# Mutating a nanobody against a UspA domain protein

The target is a UspA domain-containing protein from Halobacteria.

Target sequence: MAKEMLVPFDGSERSRRALEYTLTEYPEAAITAIHVLNPAEWGYNSTGSGLGKRWYEEAREESEEVRAEATALAEEHGATVSTTTADGTPGETIAEYVAEHDVDHVAIGSHGRSGPKRLLLGSVAETVARSVSIPVTIIG

Starting nanobody, numbered sequentially rather than by an antibody scheme: EVQLVESGGGLVQPGRSLTLSCAASGFTISDTAMGWYRQAPGKQRELVAAILRGGTDYADSVKGRFTISRDNAKNSIYLQMNSLRPEDTALYYCAAKLRGDDRLYWGQGTQVTVSS

The two are predicted to dock like this:
Amino acid sequence: MAKEMLVPFDGSERSRRALEYTLTEYPEAAITAIHVLNPAEWGYNSTGSGLGKRWYEEAREESEEVRAEATALAEEHGATVSTTTADGTPGETIAEYVAEHDVDHVAIGSHGRSGPKRLLLGSVAETVARSVSIPVTIIG
Amino acid sequence: EVQLVESGGGLVQPGRSLTLSCAASGFTISDTAMGWYRQAPGKQRELVAAILRGGTDYADSVKGRFTISRDNAKNSIYLQMNSLRPEDTALYYCAAKLRGDDRLYWGQGTQVTVSS
Repeated sequence: MAKEMLVPFDGSERSRRALEYTLTEYPEAAITAIHVLNPAEWGYNSTGSGLGKRWYEEAREESEEVRAEATALAEEHGATVSTTTADGTPGETIAEYVAEHDVDHVAIGSHGRSGPKRLLLGSVAETVARSVSIPVTIIG
Repeated sequence: EVQLVESGGGLVQPGRSLTLSCAASGFTISDTAMGWYRQAPGKQRELVAAILRGGTDYADSVKGRFTISRDNAKNSIYLQMNSLRPEDTALYYCAAKLRGDDRLYWGQGTQVTVSS
């Protein structure tokens, strides 16, 4: 059976390293790069129309570019990856994805593009490590 | 190193105008989604104006009275507030959404008080 690997990917240096690690160390795995958007942070909610919806629509378009970065990185390593975009609180959304798709292993960067640099572990990586029962590799 | 610094708030009479400024550093604003939020005492922060790749947009409560604009040379955005009303009284925040970030970047806010 092929190992199912999940790599949270936002285009940051650490998320790129996490994907490179996975491509190199698990060349036979089925790898999915997941980009998580948090629309609540932009004032969008599922019941409202209006201003936050335009932020969300633009973010979805930008996410296509982020997913293309993941594909390009895999191509540089002679490989392919599946990509997807999900909405929600990042740590919770990743944990839900792990449960729903029978993910075997998560490889995640220690921090995203933004976050306190003086912390050893970002809040998303910590949440995922605490929330799932599968191996989680943290790339720093 | 991303910073947003608002200025231009103050006390004004109803019907008057104010211009808020937001100076950005640590990134170039030209292709960055940016906006103005406000928070009145005891209320939730609300988005009132945004400048995006697809143009500008406004909350219904300020349409026709407020105008958001961008000056790339000064790396700044502005909010022109005309026909001010007491209900516009709030702490006004500048916000930016940078590509690949899971959060907005915020300024410290500038107070606008509309009172007779």

All structures and binding effects here are computed, and none has been tested experimentally.

## Step 1: Arg53→Tyr

The binder's Arg53, in CDR2, forms a salt bridge with target Glu65 and meets Glu58 through packing and a backbone hydrogen bond. Does tyrosine here bind better or worse?

Worse; predicted binding drops, so the starting design stays. The variant has no reliable pose, but losing a positive charge beside glutamates is a plausible cause.

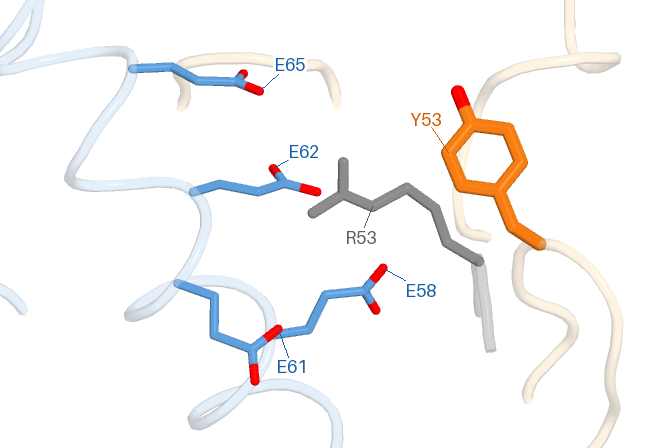
Arg53→Tyr near target Glu58 and Glu65, with the old side chain gray, the new one orange and target residues blue. Only one of the repeated predictions is pictured each time, with dashes for its possible hydrogen bonds; only those that persist from model to model count as bonds in the text.

## Step 2: Gly35→Ala/Arg53→Trp

Gly35 in CDR1 grazes target Trp55, while binder Arg53 pairs with target Glu65. Would alanine and tryptophan be a step backward?

Yes, modeled binding worsens, and neither is kept. The new contacts are uncertain. Tryptophan cannot replace the salt bridge, though either mutation could be responsible.

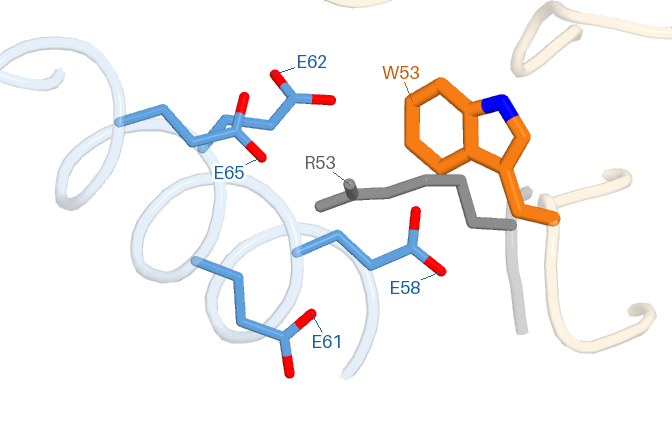
Arg53→Trp near target Glu58, Glu61, Glu62 and Glu65.

## Step 3: Met34→Trp/Leu52→Trp

Met34 in CDR1 brushes target Trp55, and Leu52 in CDR2 rests against target Arg54, Trp55 and Glu58. Is binding worse with tryptophan at both positions?

Yes, it is predicted to be worse, and both are discarded. No dependable pose emerges; perhaps the large rings crowd the interface or the nanobody itself.

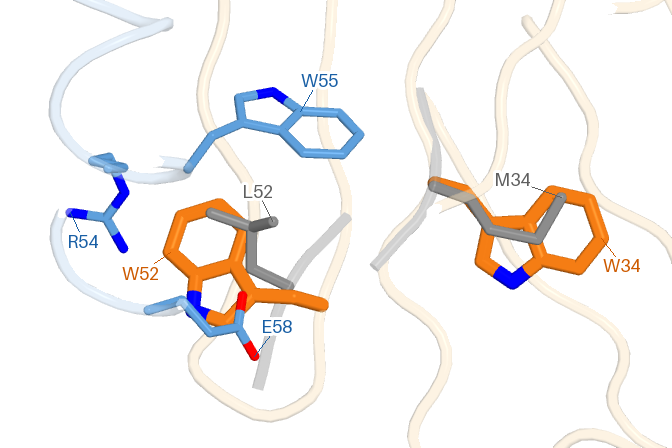
Met34→Trp/Leu52→Trp laid onto the earlier pose, beside target Arg54, Trp55 and Glu58.

## Step 4: Leu104→Tyr

Leu104 in CDR3 nestles against target Glu41, Trp42 and Trp55. Does tyrosine help or hurt?

It hurts; computed binding drops, so leucine stays. The variant cannot be placed with confidence, but the space by the tryptophans may suit a compact hydrophobic side chain better.

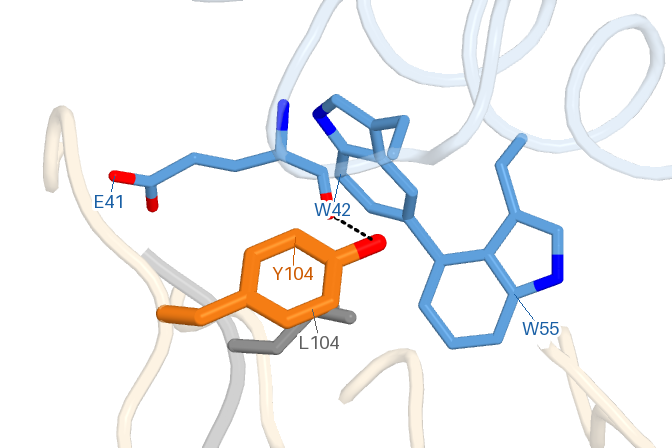
Leu104→Tyr beside target Glu41, Trp42 and Trp55.

## Step 5: Arg53→Tyr/Leu104→Ile/Tyr105→Arg

Binder Arg53 and Leu104 contact the target's glutamates and tryptophans, while Tyr105 in CDR3 skims target Arg113 and Ser114. Would changing all three be a setback?

Yes, predicted binding worsens, with no trustworthy pose, and none is kept. Arg53→Tyr was already unfavorable alone, so this says little about its companions.

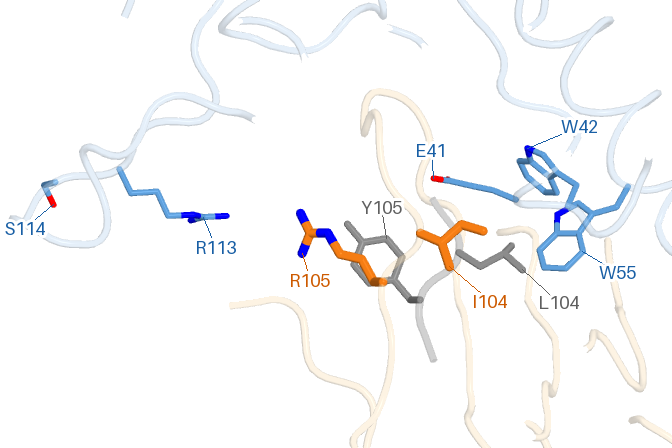
Leu104→Ile/Tyr105→Arg near target Trp42, Trp55, Arg113 and Ser114.

## Step 6: Lys97→Trp

Lys97 in CDR3 lies against target Trp42 and Trp55 and forms a salt bridge with Glu62. Is tryptophan worse here?

Yes, it is modeled as worse and set aside. Its contacts are unresolved, but a rigid, neutral ring gives up the charge pair and may not fit where a flexible chain did.

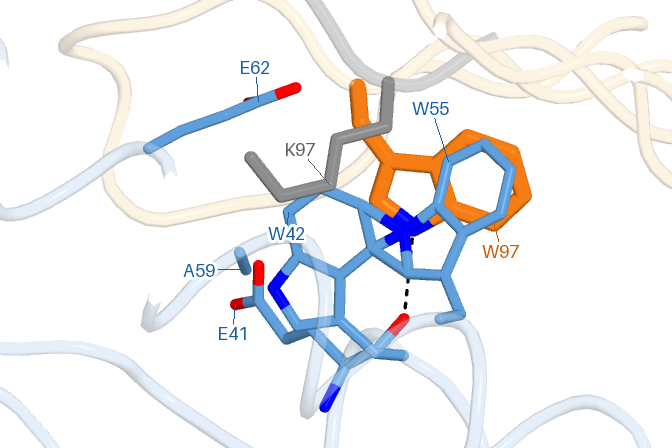
Lys97→Trp among target Trp42, Trp55 and Glu62.

## Step 7: Gly35→Leu/Arg53→Asn

Binder Gly35 just reaches target Trp55, and binder Arg53 engages target Glu58 and Glu65. Do leucine and asparagine bind better or worse?

Worse; expected binding drops, and the starting design stands. Without a settled pose, crowding by leucine and the lost charge both remain possible explanations.

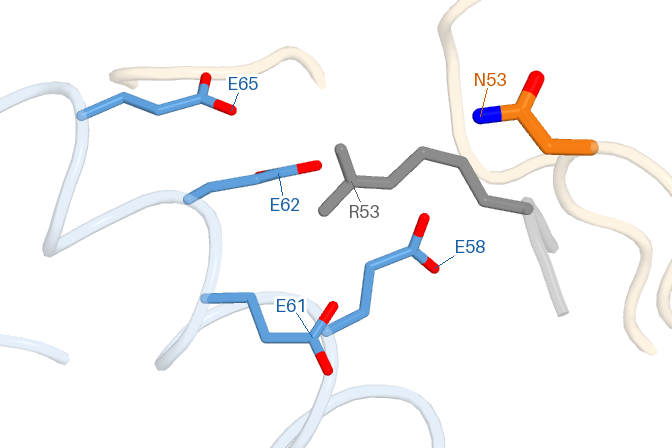
Arg53→Asn laid onto the earlier pose, near target Glu58 and Glu65.

## Step 8: Ala59→Thr/Ala95→Tyr/Tyr105→Leu

The binder's Ala59, in CDR2, brushes target Leu51. In CDR3, Ala95 makes no consistent contact and Tyr105 skims target Arg113 and Ser114. Would these mutations lose ground?

Yes, computed binding worsens, and all are dropped. The pose is uncertain, and the sparse original contacts do not explain the loss.

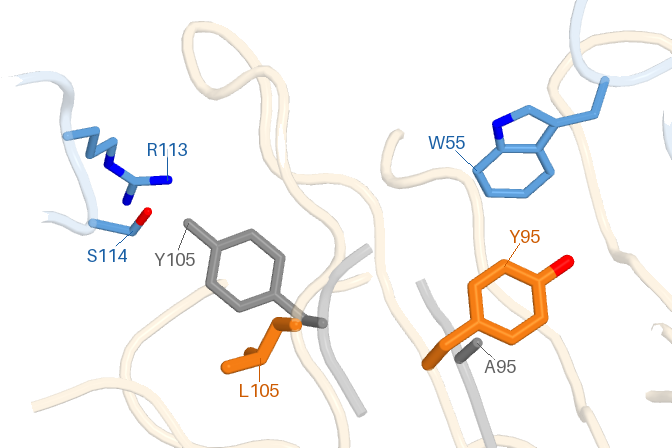
Ala95→Tyr/Tyr105→Leu with target Trp55, Arg113 and Ser114.

## Step 9: Arg53→Pro/Lys97→Arg

Binder Arg53 and Lys97 form salt bridges with target Glu65 and Glu62, respectively. Is the variant with proline and arginine worse?

Yes, it is predicted to be worse and is not kept. No reliable pose emerges. Proline has neither a charge nor a backbone NH to donate, but this step cannot separate the two mutations.

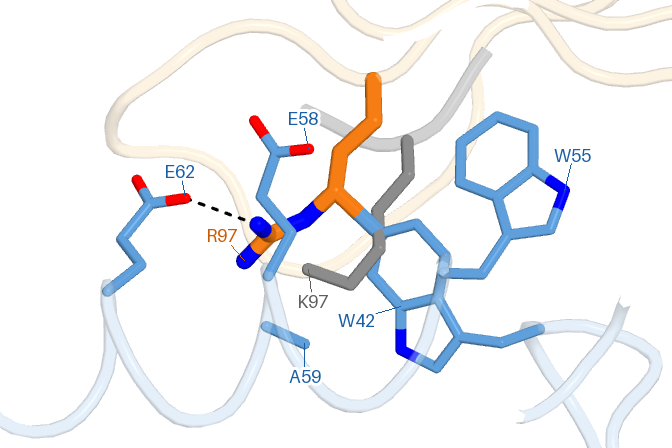
Lys97→Arg near target Trp42, Trp55 and Glu62.

## Step 10: Asp101→Gly/Leu104→Arg

In CDR3, Asp101 lightly contacts target Arg113 and Ser114, while Leu104 sits against target Glu41, Trp42 and Trp55. Does this pair strengthen or weaken binding?

It weakens modeled binding, so the starting design remains. The new contacts are unclear; arginine may suit the hydrophobic patch poorly, or glycine may loosen the loop.

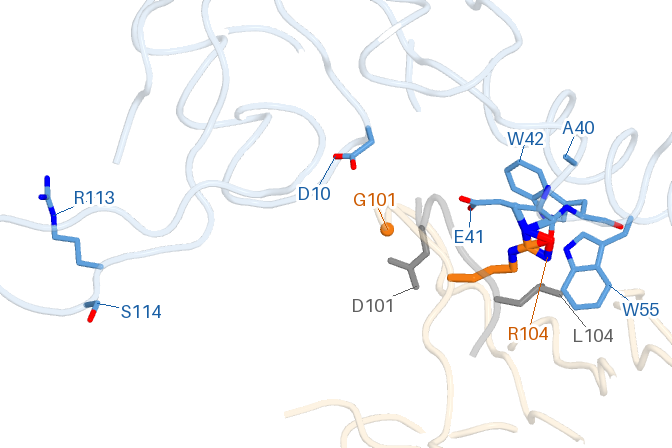
Asp101→Gly/Leu104→Arg near target Trp42, Trp55, Arg113 and Ser114.

## Step 11: Lys97→Arg

Binder Lys97 touches target Trp42 and Trp55 and pairs with Glu62. Would arginine alone be a step backward?

No, it is a large predicted step forward and becomes the best design so far. Arg97 keeps those contacts, reaches target Ala59 and hydrogen-bonds to the backbone of target Trp55. Its broad guanidinium group probably helps by combining charge with extra hydrogen bond donors.

Elsewhere in CDR3, Arg99 and Gly100 gain backbone hydrogen bonds to target Arg113 and His35, respectively. Binder Asp102 meets target Pro90, while Leu104 loses contact with target Glu41. In hindsight, proline was the likely problem in step 9.

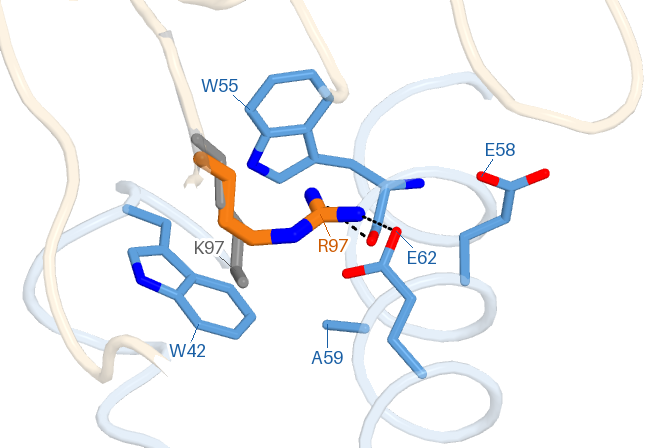
Lys97→Arg with target Trp42, Trp55, Ala59 and Glu62.

## Step 12: Gly54→Asn/Arg97→Ala/Leu104→Glu

In the best design so far, the backbone of CDR2's Gly54 hydrogen-bonds to target Glu58. Binder Arg97 and Leu104 both touch target Trp42 and Trp55, with Arg97 also holding target Glu62. Is replacing all three worse?

Yes, it is predicted to be far worse and is discarded. The nanobody adopts a different pose. Its Asn54 hydrogen-bonds to target Glu62, Ala97 only grazes target Leu51, Gly52 and Trp55, and Glu104 bonds to the target backbone at Leu51 and Gly52. Losing both side chains that covered the tryptophans probably unseats CDR3.

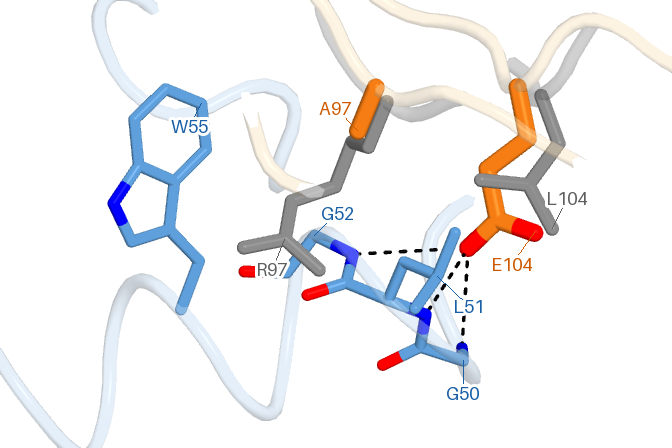
Arg97→Ala/Leu104→Glu near target Leu51, Gly52 and Trp55, with the earlier binder laid onto the variant's pose.

## Step 13: Gly54→Tyr/Arg103→Tyr

Binder Gly54 bonds through its backbone to target Glu58, and Arg103 in CDR3 hydrogen-bonds to target Ser114. Do two tyrosines bind better or worse?

Far worse; computed binding drops sharply, and neither is kept. Tyr54 only brushes target Arg54 and Glu58, while Tyr103 leans on Ser114 without the hydrogen bond. Binder Arg97 also loses its bond to the backbone of target Trp55. The rings apparently cannot make up for these polar contacts.

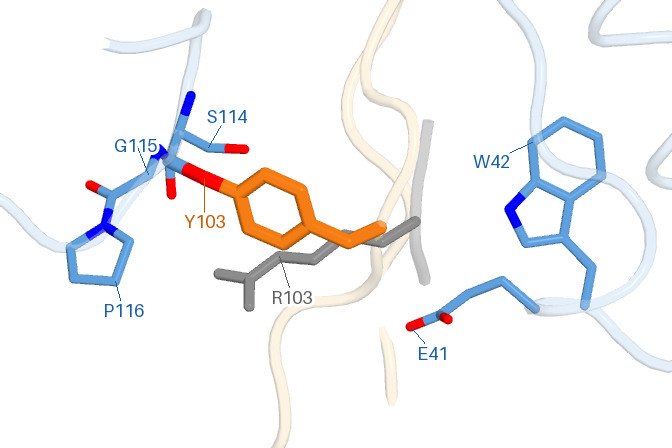
Arg103→Tyr near target Glu41, Trp42 and Ser114.

## Step 14: Tyr58→Phe/Asp102→Ser/Arg103→Asn

Tyr58 in CDR2 grazes target Leu51. In CDR3, Asp102 touches target Pro90 and bonds through its backbone to Trp42, while Arg103 bonds to target Ser114. Would this trio be a setback?

No, predicted binding improves, and all three join Arg97. Ser102 keeps the Trp42 bond, rests against target Leu37 and hydrogen-bonds to the target backbone at Val36 and Asn38. Asn103 bonds to target Asn38 and touches Glu41, while Phe58 still only grazes Leu51. Binder Arg97 and Arg99 gain packing against target Glu58 and Val66, respectively.

Small, neutral side chains may let CDR3 lie closer to the target's strand, although no single mutation can take the credit.

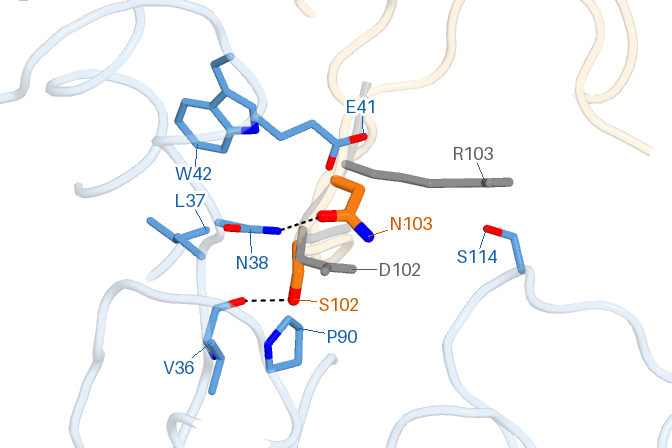
Asp102→Ser/Arg103→Asn beside target Val36, Leu37, Asn38 and Glu41.

## Step 15: Gly35→Ala/Tyr105→Arg

Binder Gly35 skims target Trp55, while binder Tyr105 now rests against target Ser114 and hydrogen-bonds to it. Is the variant with alanine and arginine worse?

No, it is modeled as better, and both are kept. Ala35 presses against Trp55, whereas Arg105 makes no lasting target contact. The added methyl may fill a small gap, which would point to Trp53 as the binder's problem in step 2, but alanine was never tried alone.

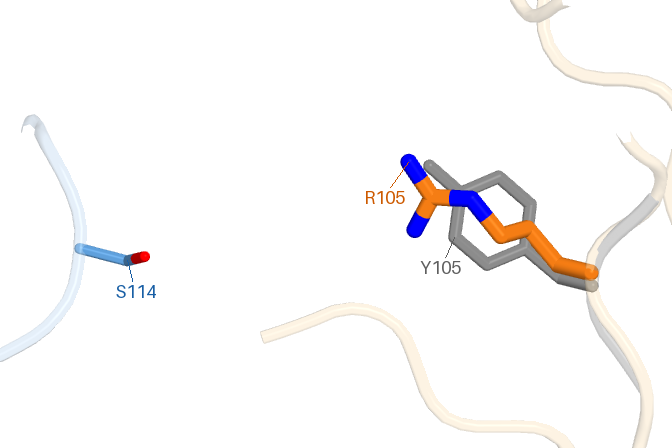
Tyr105→Arg beside target Ser114.

## What this target wants from a binder

The best design overall carries Gly35→Ala/Tyr58→Phe/Lys97→Arg/Asp102→Ser/Arg103→Asn/Tyr105→Arg. It has a confidently modeled interface and is predicted to bind far better than the start.

Final sequence: EVQLVESGGGLVQPGRSLTLSCAASGFTISDTAMAWYRQAPGKQRELVAAILRGGTDFADSVKGRFTISRDNAKNSIYLQMNSLRPEDTALYYCAARLRGDSNLRWGQGTQVTVSS

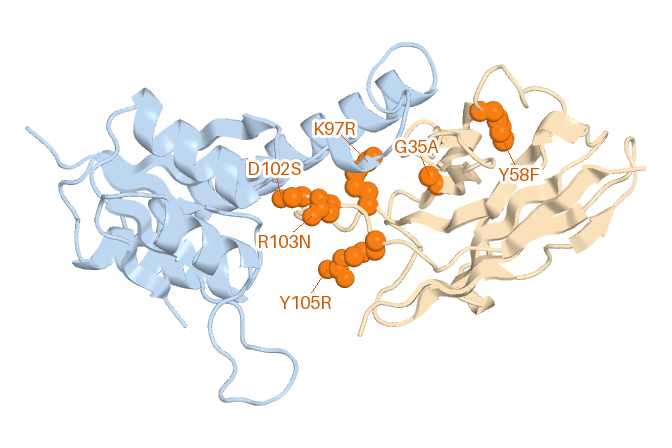
The final complex, with the target pale blue, the binder pale orange and side chains that differ from the start as orange spheres.

The predictions favor compact hydrophobic side chains around target Trp55, supplied by binder Ala33, Ala35, Leu47, Ala50, Leu52 and Leu104. Framework Tyr37 and Trp106 help cover target Trp42.

They also favor positive charge facing the target's helical Glu58, Glu62, Glu65 and Glu69. Binder Arg53, Arg97 and Arg99 provide it, with Arg97 the only improvement isolated to one mutation. Binder Asp57 complements target Arg54. Near target Val36 to Asn38, small polar residues at binder positions 102 and 103 appear to fit well.

The predictions argue against removing the charge at binder positions 53 or 97, or replacing Leu104: every such variant fares worse. Bulky replacements at positions 34, 35, 52, 54 and 95 also look risky, though they were only tried alongside other mutations.